Biochemist: The target is an Hpt domain-containing protein from Paracoccus: MTRISVLTVSEAARIDVQRLEQIIQELGEIAAGQIIGMALEQMALTLHRTVSAFQRGDPGMIVAHADKLSRLAWQMGMVTLTAVAIDVGACAERQDYTALAATVGRLERIGNHSLTELWDLRETP

The starting binder is a nanobody: QVQLQESGGGLVQAGGSLRLSCAASGSTSSIYGSGWYRQAPGKEREFVAAIFRSGITNYADSVKGRFTISRDNAKNTVYLQMNSLKPEDTAVYYCAVRTEESWLKIYWGQGTQVTVSS

Where do they meet?

Structural biologist: Mainly along target helices spanning Ile24 to His48 and Asn112 to Asp120, plus the loop that follows. Several binder side chains surround the target's Trp119. Numbering is sequential along each chain, not by an antibody scheme. Every structure and effect on binding described here comes from computation rather than experiment.

Biochemist: What do R53K and L104G do in the first trial?

Structural biologist: They are expected to hurt. Binder Arg53 only grazes target Glu41, but Leu104 rests on target Ile24 and shares a backbone hydrogen bond with Glu123. The variant has no reliable pose. Glycine may cost packing and loosen CDR3, though the mutations aren't separated.

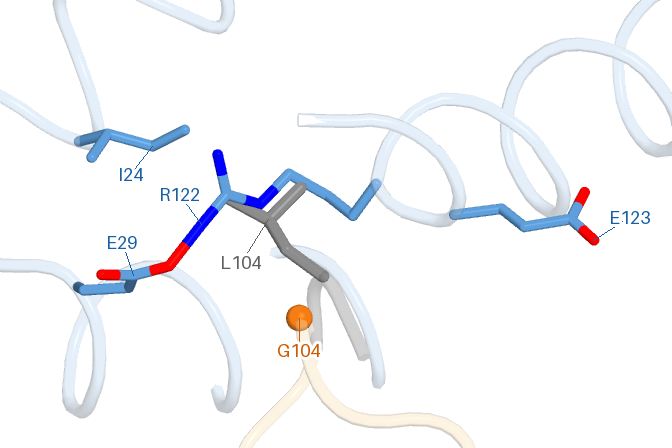
L104G near target Ile24 and Glu123, with the old side chain gray, the new residue orange and the target's residues blue. Throughout, dashed lines are the polar contacts of just the one model drawn; the description keeps to bonds found in a majority of the models.

Biochemist: And I56T with R98I?

Structural biologist: The predicted effect is negative. Binder Ile56 lies against target Ala44 and His48, while Arg98 leans on target Trp119 and hydrogen-bonds to the backbone there and at Leu121. The new contacts are uncertain, but an isoleucine side chain cannot make those bonds.

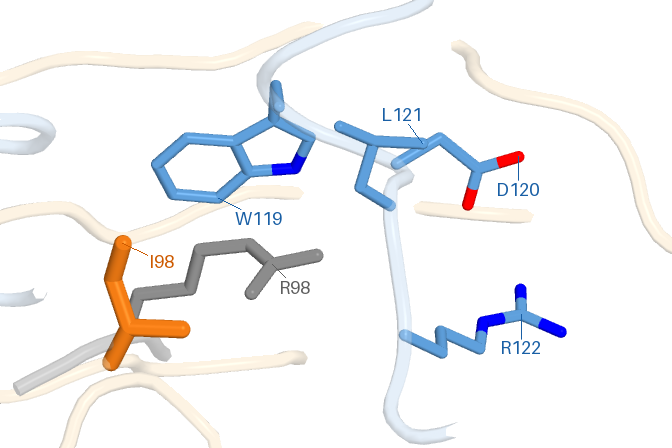
R98I, overlaid on the earlier pose, beside target Trp119 and Leu121.

Biochemist: How about W103Y and I106E?

Structural biologist: This pair is expected to hurt. Binder Trp103 covers target Gly33, Ile36, Leu118 and Leu121, and Ile106 meets target Arg122. Both mutations reduce nonpolar surface, a possible cause, although the variant cannot be placed with confidence.

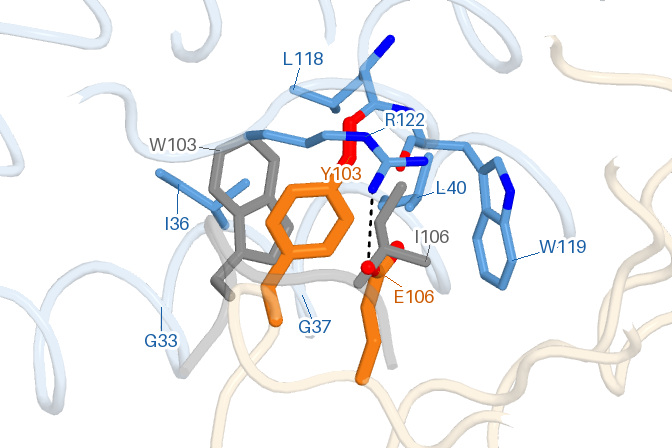
W103Y and I106E with target Ile36, Leu118 and Arg122.

Biochemist: What happens with N58R and R98Y?

Structural biologist: Their predicted effect is negative. Binder Asn58 hydrogen-bonds to target Thr116, so two hydrogen-bonding residues change together. No dependable pose emerges; tyrosine probably cannot reproduce arginine's hold on the target backbone.

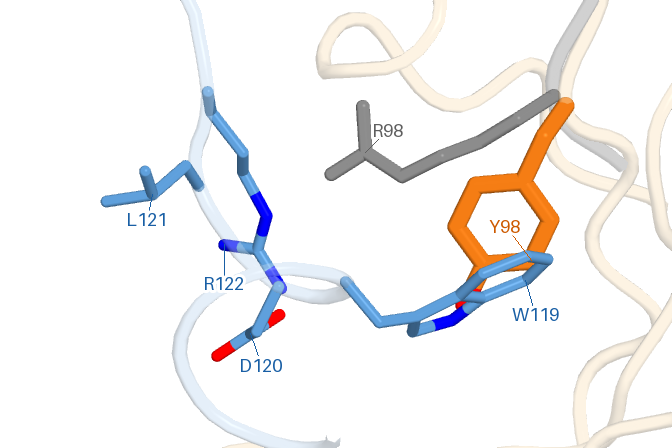
R98Y, overlaid on the earlier pose, near target Trp119 and Leu121.

Biochemist: And G33Y alone, in CDR1?

Structural biologist: It is expected to hurt. The binder's Gly33 just brushes target Trp119. There may be no room for a ring, though the variant's placement is unresolved.

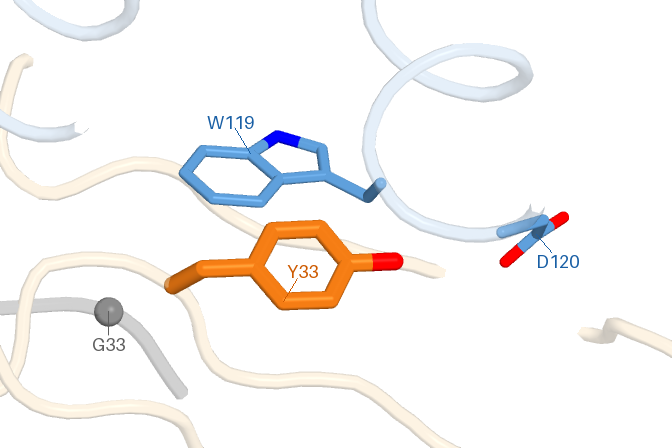
G33Y beside target Trp119 and Asp120.

Biochemist: What about S34T with Y59F?

Structural biologist: The predicted effect is neutral. Binder residue 34 skims target Trp119 either way, and residue 59 has no lasting contact. Binder Ser54 picks up target Leu45, but the starting sequence remains the working design.

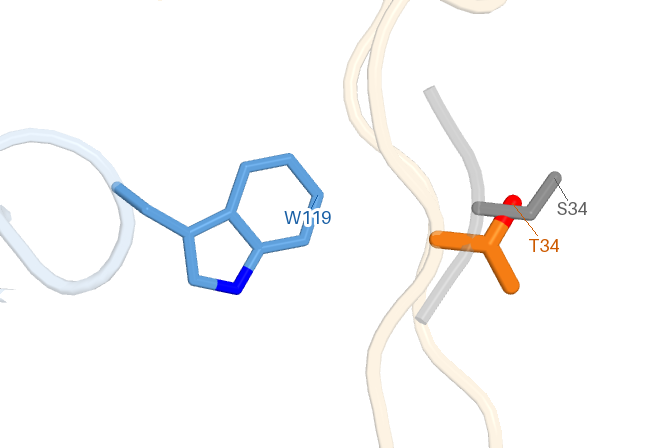
S34T next to target Trp119.

Biochemist: What does N58D do?

Structural biologist: Its predicted effect is negative. Aspartate keeps the shape of binder Asn58 but loses a hydrogen-bond donor and adds charge, which may be unwelcome beside target Thr116. There is no trustworthy pose to check that against.

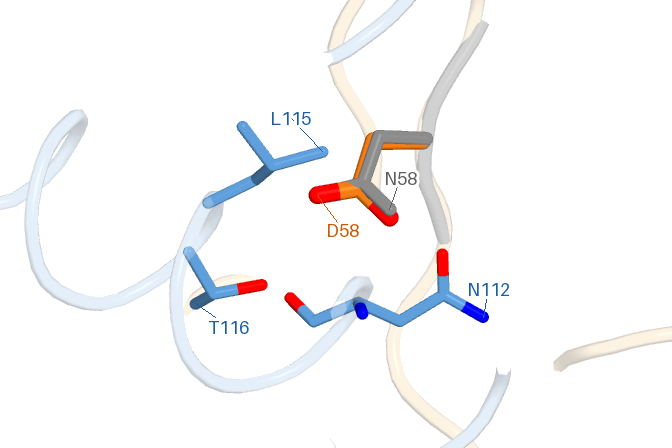
N58D, overlaid on the earlier pose, with target Asn112, Leu115 and Thr116.

Biochemist: And G35Y with L104I?

Structural biologist: They are expected to hurt, and the new geometry is unclear. Binder Gly35 sits at the edge of target Trp119, where tyrosine could crowd. Isoleucine's branching might also disturb the backbone bond to target Glu123.

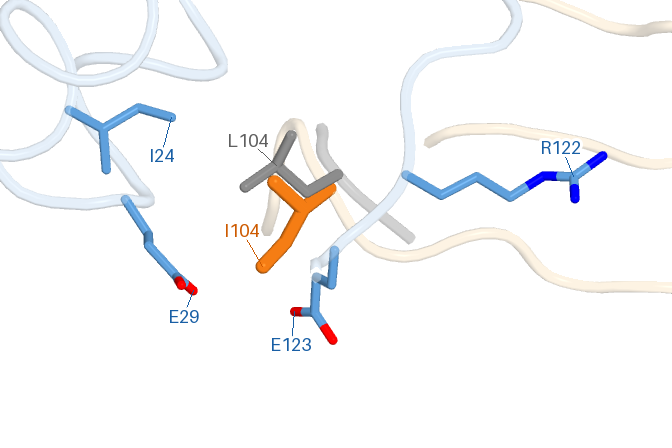
L104I, overlaid on the earlier pose, near target Ile24 and Glu123.

Biochemist: What does N58L do?

Structural biologist: It is expected to help greatly, and joins the working design. This CDR2 position trades its hydrogen bond to target Thr116 for packing against Leu115. Binder Asp61 also gains a hydrogen bond to target His113, and Leu104 reaches target Ile4. Given the aspartate result, this patch seems to prefer a nonpolar partner.

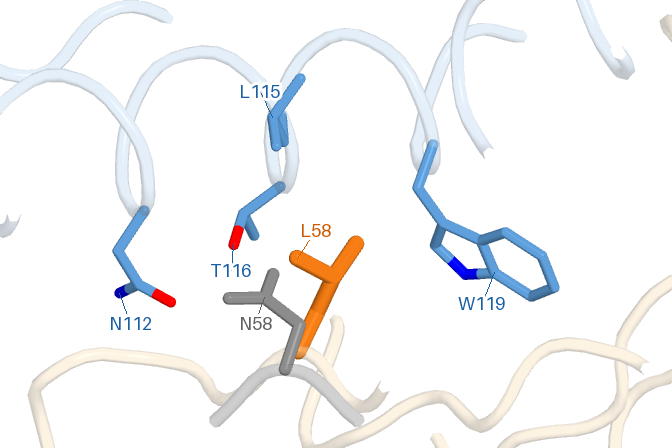
N58L with target Leu115, Thr116 and Trp119.

Biochemist: On that background, what about R98E?

Structural biologist: The predicted effect is strongly negative, with no reliable pose. Binder Arg98 can donate hydrogen bonds to the backbone carbonyls of target Trp119 and Leu121. Glutamate cannot, and nearby target Asp120 may repel it.

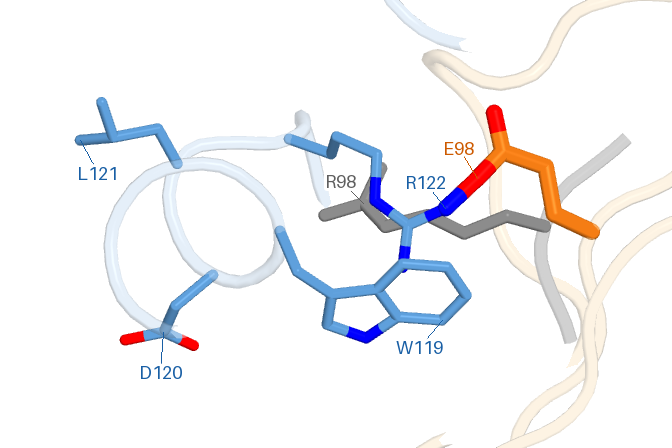
R98E beside target Trp119, Asp120 and Leu121.

Biochemist: And G35P?

Structural biologist: That is expected to hurt. Binder Pro35 presses against target Trp119, which glycine hardly reaches, so the contacts don't explain the loss. Proline may strain the binder's backbone.

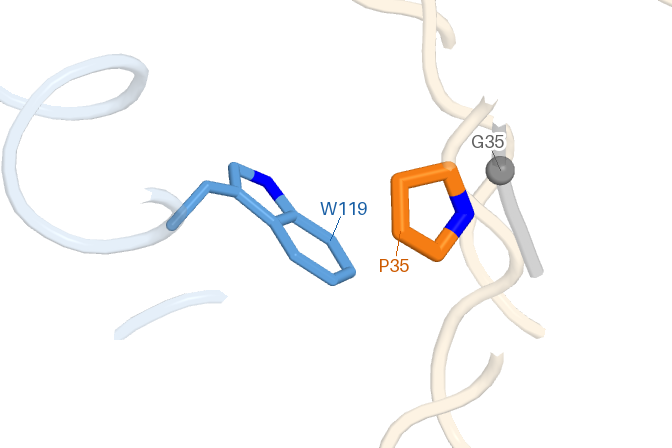
G35P next to target Trp119.

Biochemist: How do R98I and L104F fare together?

Structural biologist: They are expected to hurt badly. Binder Ile98 touches target Trp119 and Arg122 but lacks arginine's hydrogen bonds. Binder Phe104 keeps target Ile24 and loses the backbone bond to Glu123. The bond to target His113 goes too, and new ones from binder Tyr32 to target Gly37 and Glu41 apparently don't compensate.

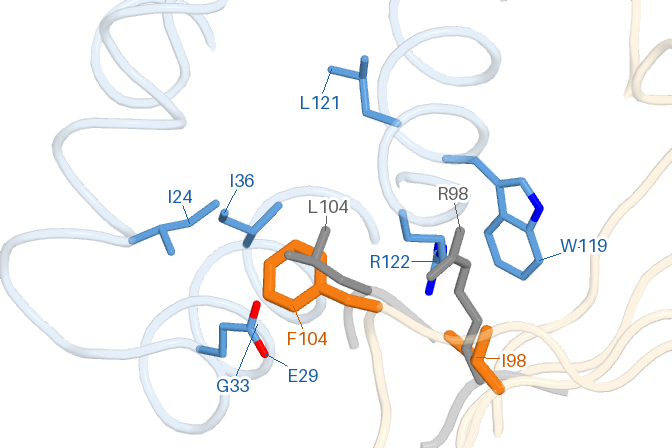
L104F and R98I with target Ile24, Trp119 and Arg122.

Biochemist: What about Y32L with E100R?

Structural biologist: The predicted effect is positive, and both enter the working design. Binder Leu32 gives up tyrosine's contact with target Gly37, while Arg100 settles against target Gln34, which glutamate only grazes. Binder Leu104 takes over target Leu121 from Trp103 and leaves target Ile4. The charge reversal may suit a helix bearing Glu41, but neither mutation can be credited alone.

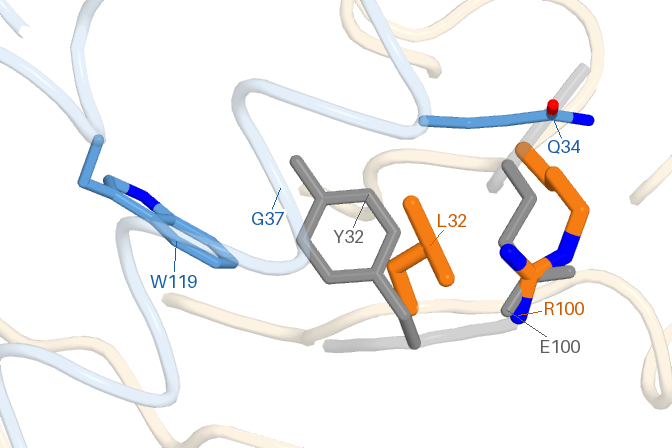
E100R and Y32L near target Gln34 and Gly37.

Biochemist: And Y59F with R98N?

Structural biologist: Their predicted effect is strongly negative, and the pose is uncertain. Binder Tyr59 now bonds to target Asn112 through its backbone, which phenylalanine could also do. Suspicion falls on Asn98, probably too short to replace arginine at target Trp119 and Leu121.

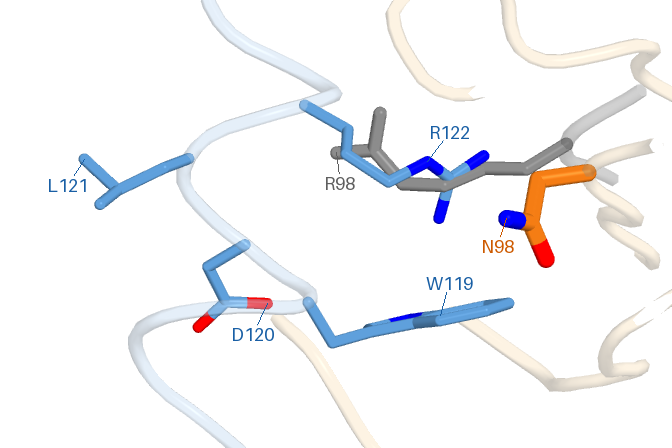
R98N beside target Trp119 and Leu121.

Biochemist: What comes of I56A and R100K?

Structural biologist: Essentially no change is predicted, so neither is kept. Binder Ala56 retains target Ala44 and Leu45 but loses His48, and Lys100 meets target Gln34 as arginine does. Binder Tyr37 adds a hydrogen bond to target Trp119. Both mutated positions appear to have some latitude.

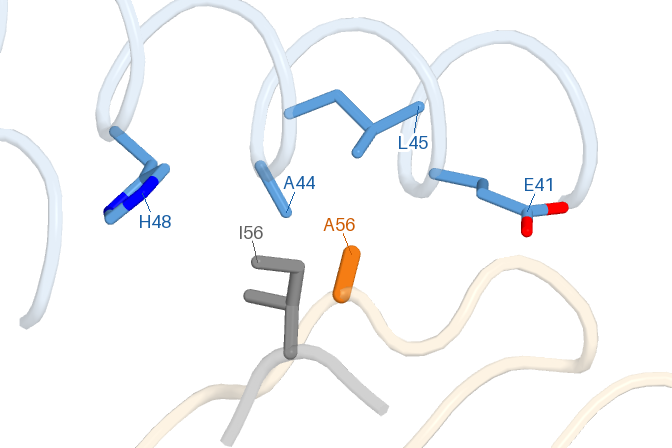
I56A with target Ala44, Leu45 and His48.

Biochemist: How about Y59G and W103F?

Structural biologist: They are expected to help, and the working design takes both. Binder Gly59 preserves the backbone bond to target Asn112. Binder Phe103 keeps target Gly33, Ile36, Gly37 and Leu40 and adds Leu121; those glycines plausibly leave a flat surface for a ring. Binder Leu32 also gains target Glu41, and binder Tyr37 bonds to target Trp119. Either mutation could be responsible.

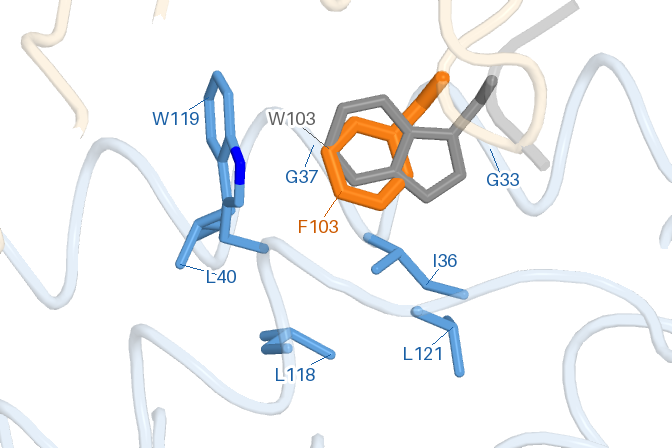
W103F among target Gly33, Ile36, Gly37, Leu40 and Leu121.

Biochemist: And A50P with I106L?

Structural biologist: A large negative effect is predicted. Binder residue 50 stays on target Trp119, while residue 106 shifts from target Arg122 to Trp119. Binder Tyr37 loses its bond to that tryptophan, and Asp61 its packing on target His113. Other contacts form, so the cause is unclear; proline may distort its strand.

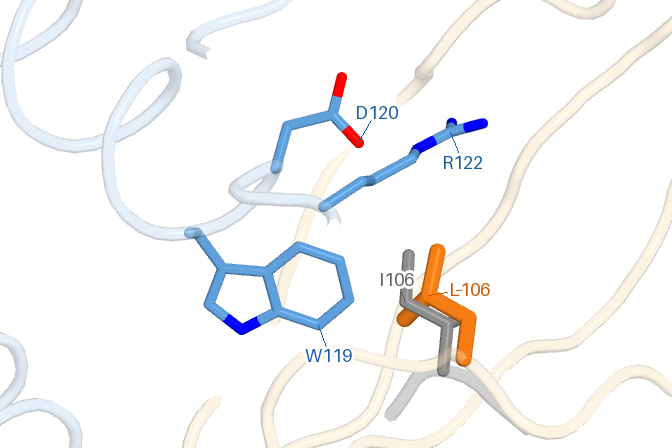
I106L near target Trp119 and Arg122.

Biochemist: What do L58A and F103L do?

Structural biologist: They are expected to hurt substantially. Binder Ala58 no longer reaches target Leu115, and Leu103 holds only target Gly33 and Ile36. Binder Phe52 also loses target Trp119. The smaller side chains probably leave both nonpolar patches underfilled.

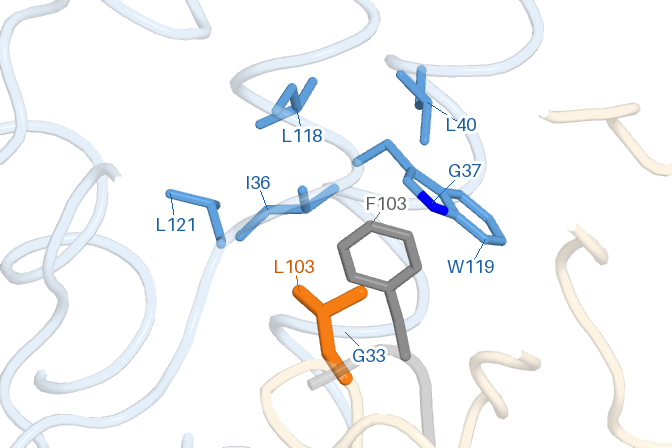
F103L among target Gly33, Ile36, Leu40 and Leu121.

Biochemist: Which design comes out best overall?

Structural biologist: The one carrying Y32L, N58L, Y59G, E100R and W103F, with a confidently modelled interface and far better predicted binding than the start: QVQLQESGGGLVQAGGSLRLSCAASGSTSSILGSGWYRQAPGKEREFVAAIFRSGITLGADSVKGRFTISRDNAKNTVYLQMNSLKPEDTAVYYCAVRTRESFLKIYWGQGTQVTVSS

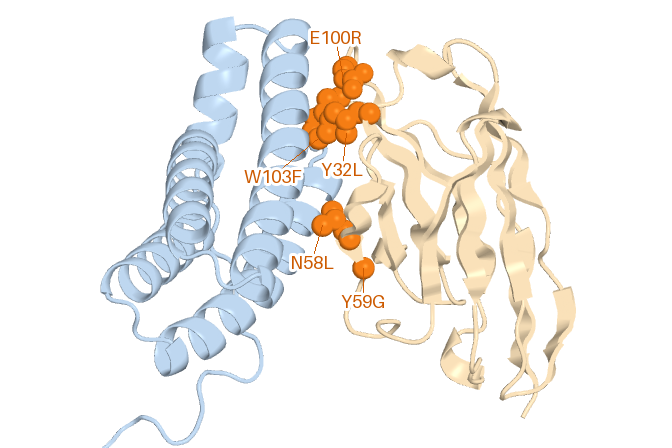
The whole final complex, target pale blue and binder pale orange, with side chains that differ from the start as orange spheres.

Biochemist: So what does this target want from a binder?

Structural biologist: The predictions favor enclosing target Trp119 with binder Tyr37, Phe47, Ala50 and Phe52, while Arg98 hydrogen-bonds to the target backbone. They favor leucine at binder position 58 against target Leu115, the one gain traced to a single mutation, and phenylalanine at 103 over the target's helical glycines. Binder Leu104 and Ile106 supply aliphatic packing on target Ile24 and Arg122. A positive residue seems to suit binder position 100, where arginine forms a salt bridge with target Glu41 in the final model.

They disfavor aspartate at binder position 58, bulk or proline at binder Gly33 and Gly35 where tried, and shrinking Leu58 and Phe103 together. Every variant that replaces binder Arg98 or Leu104 is predicted to bind worse.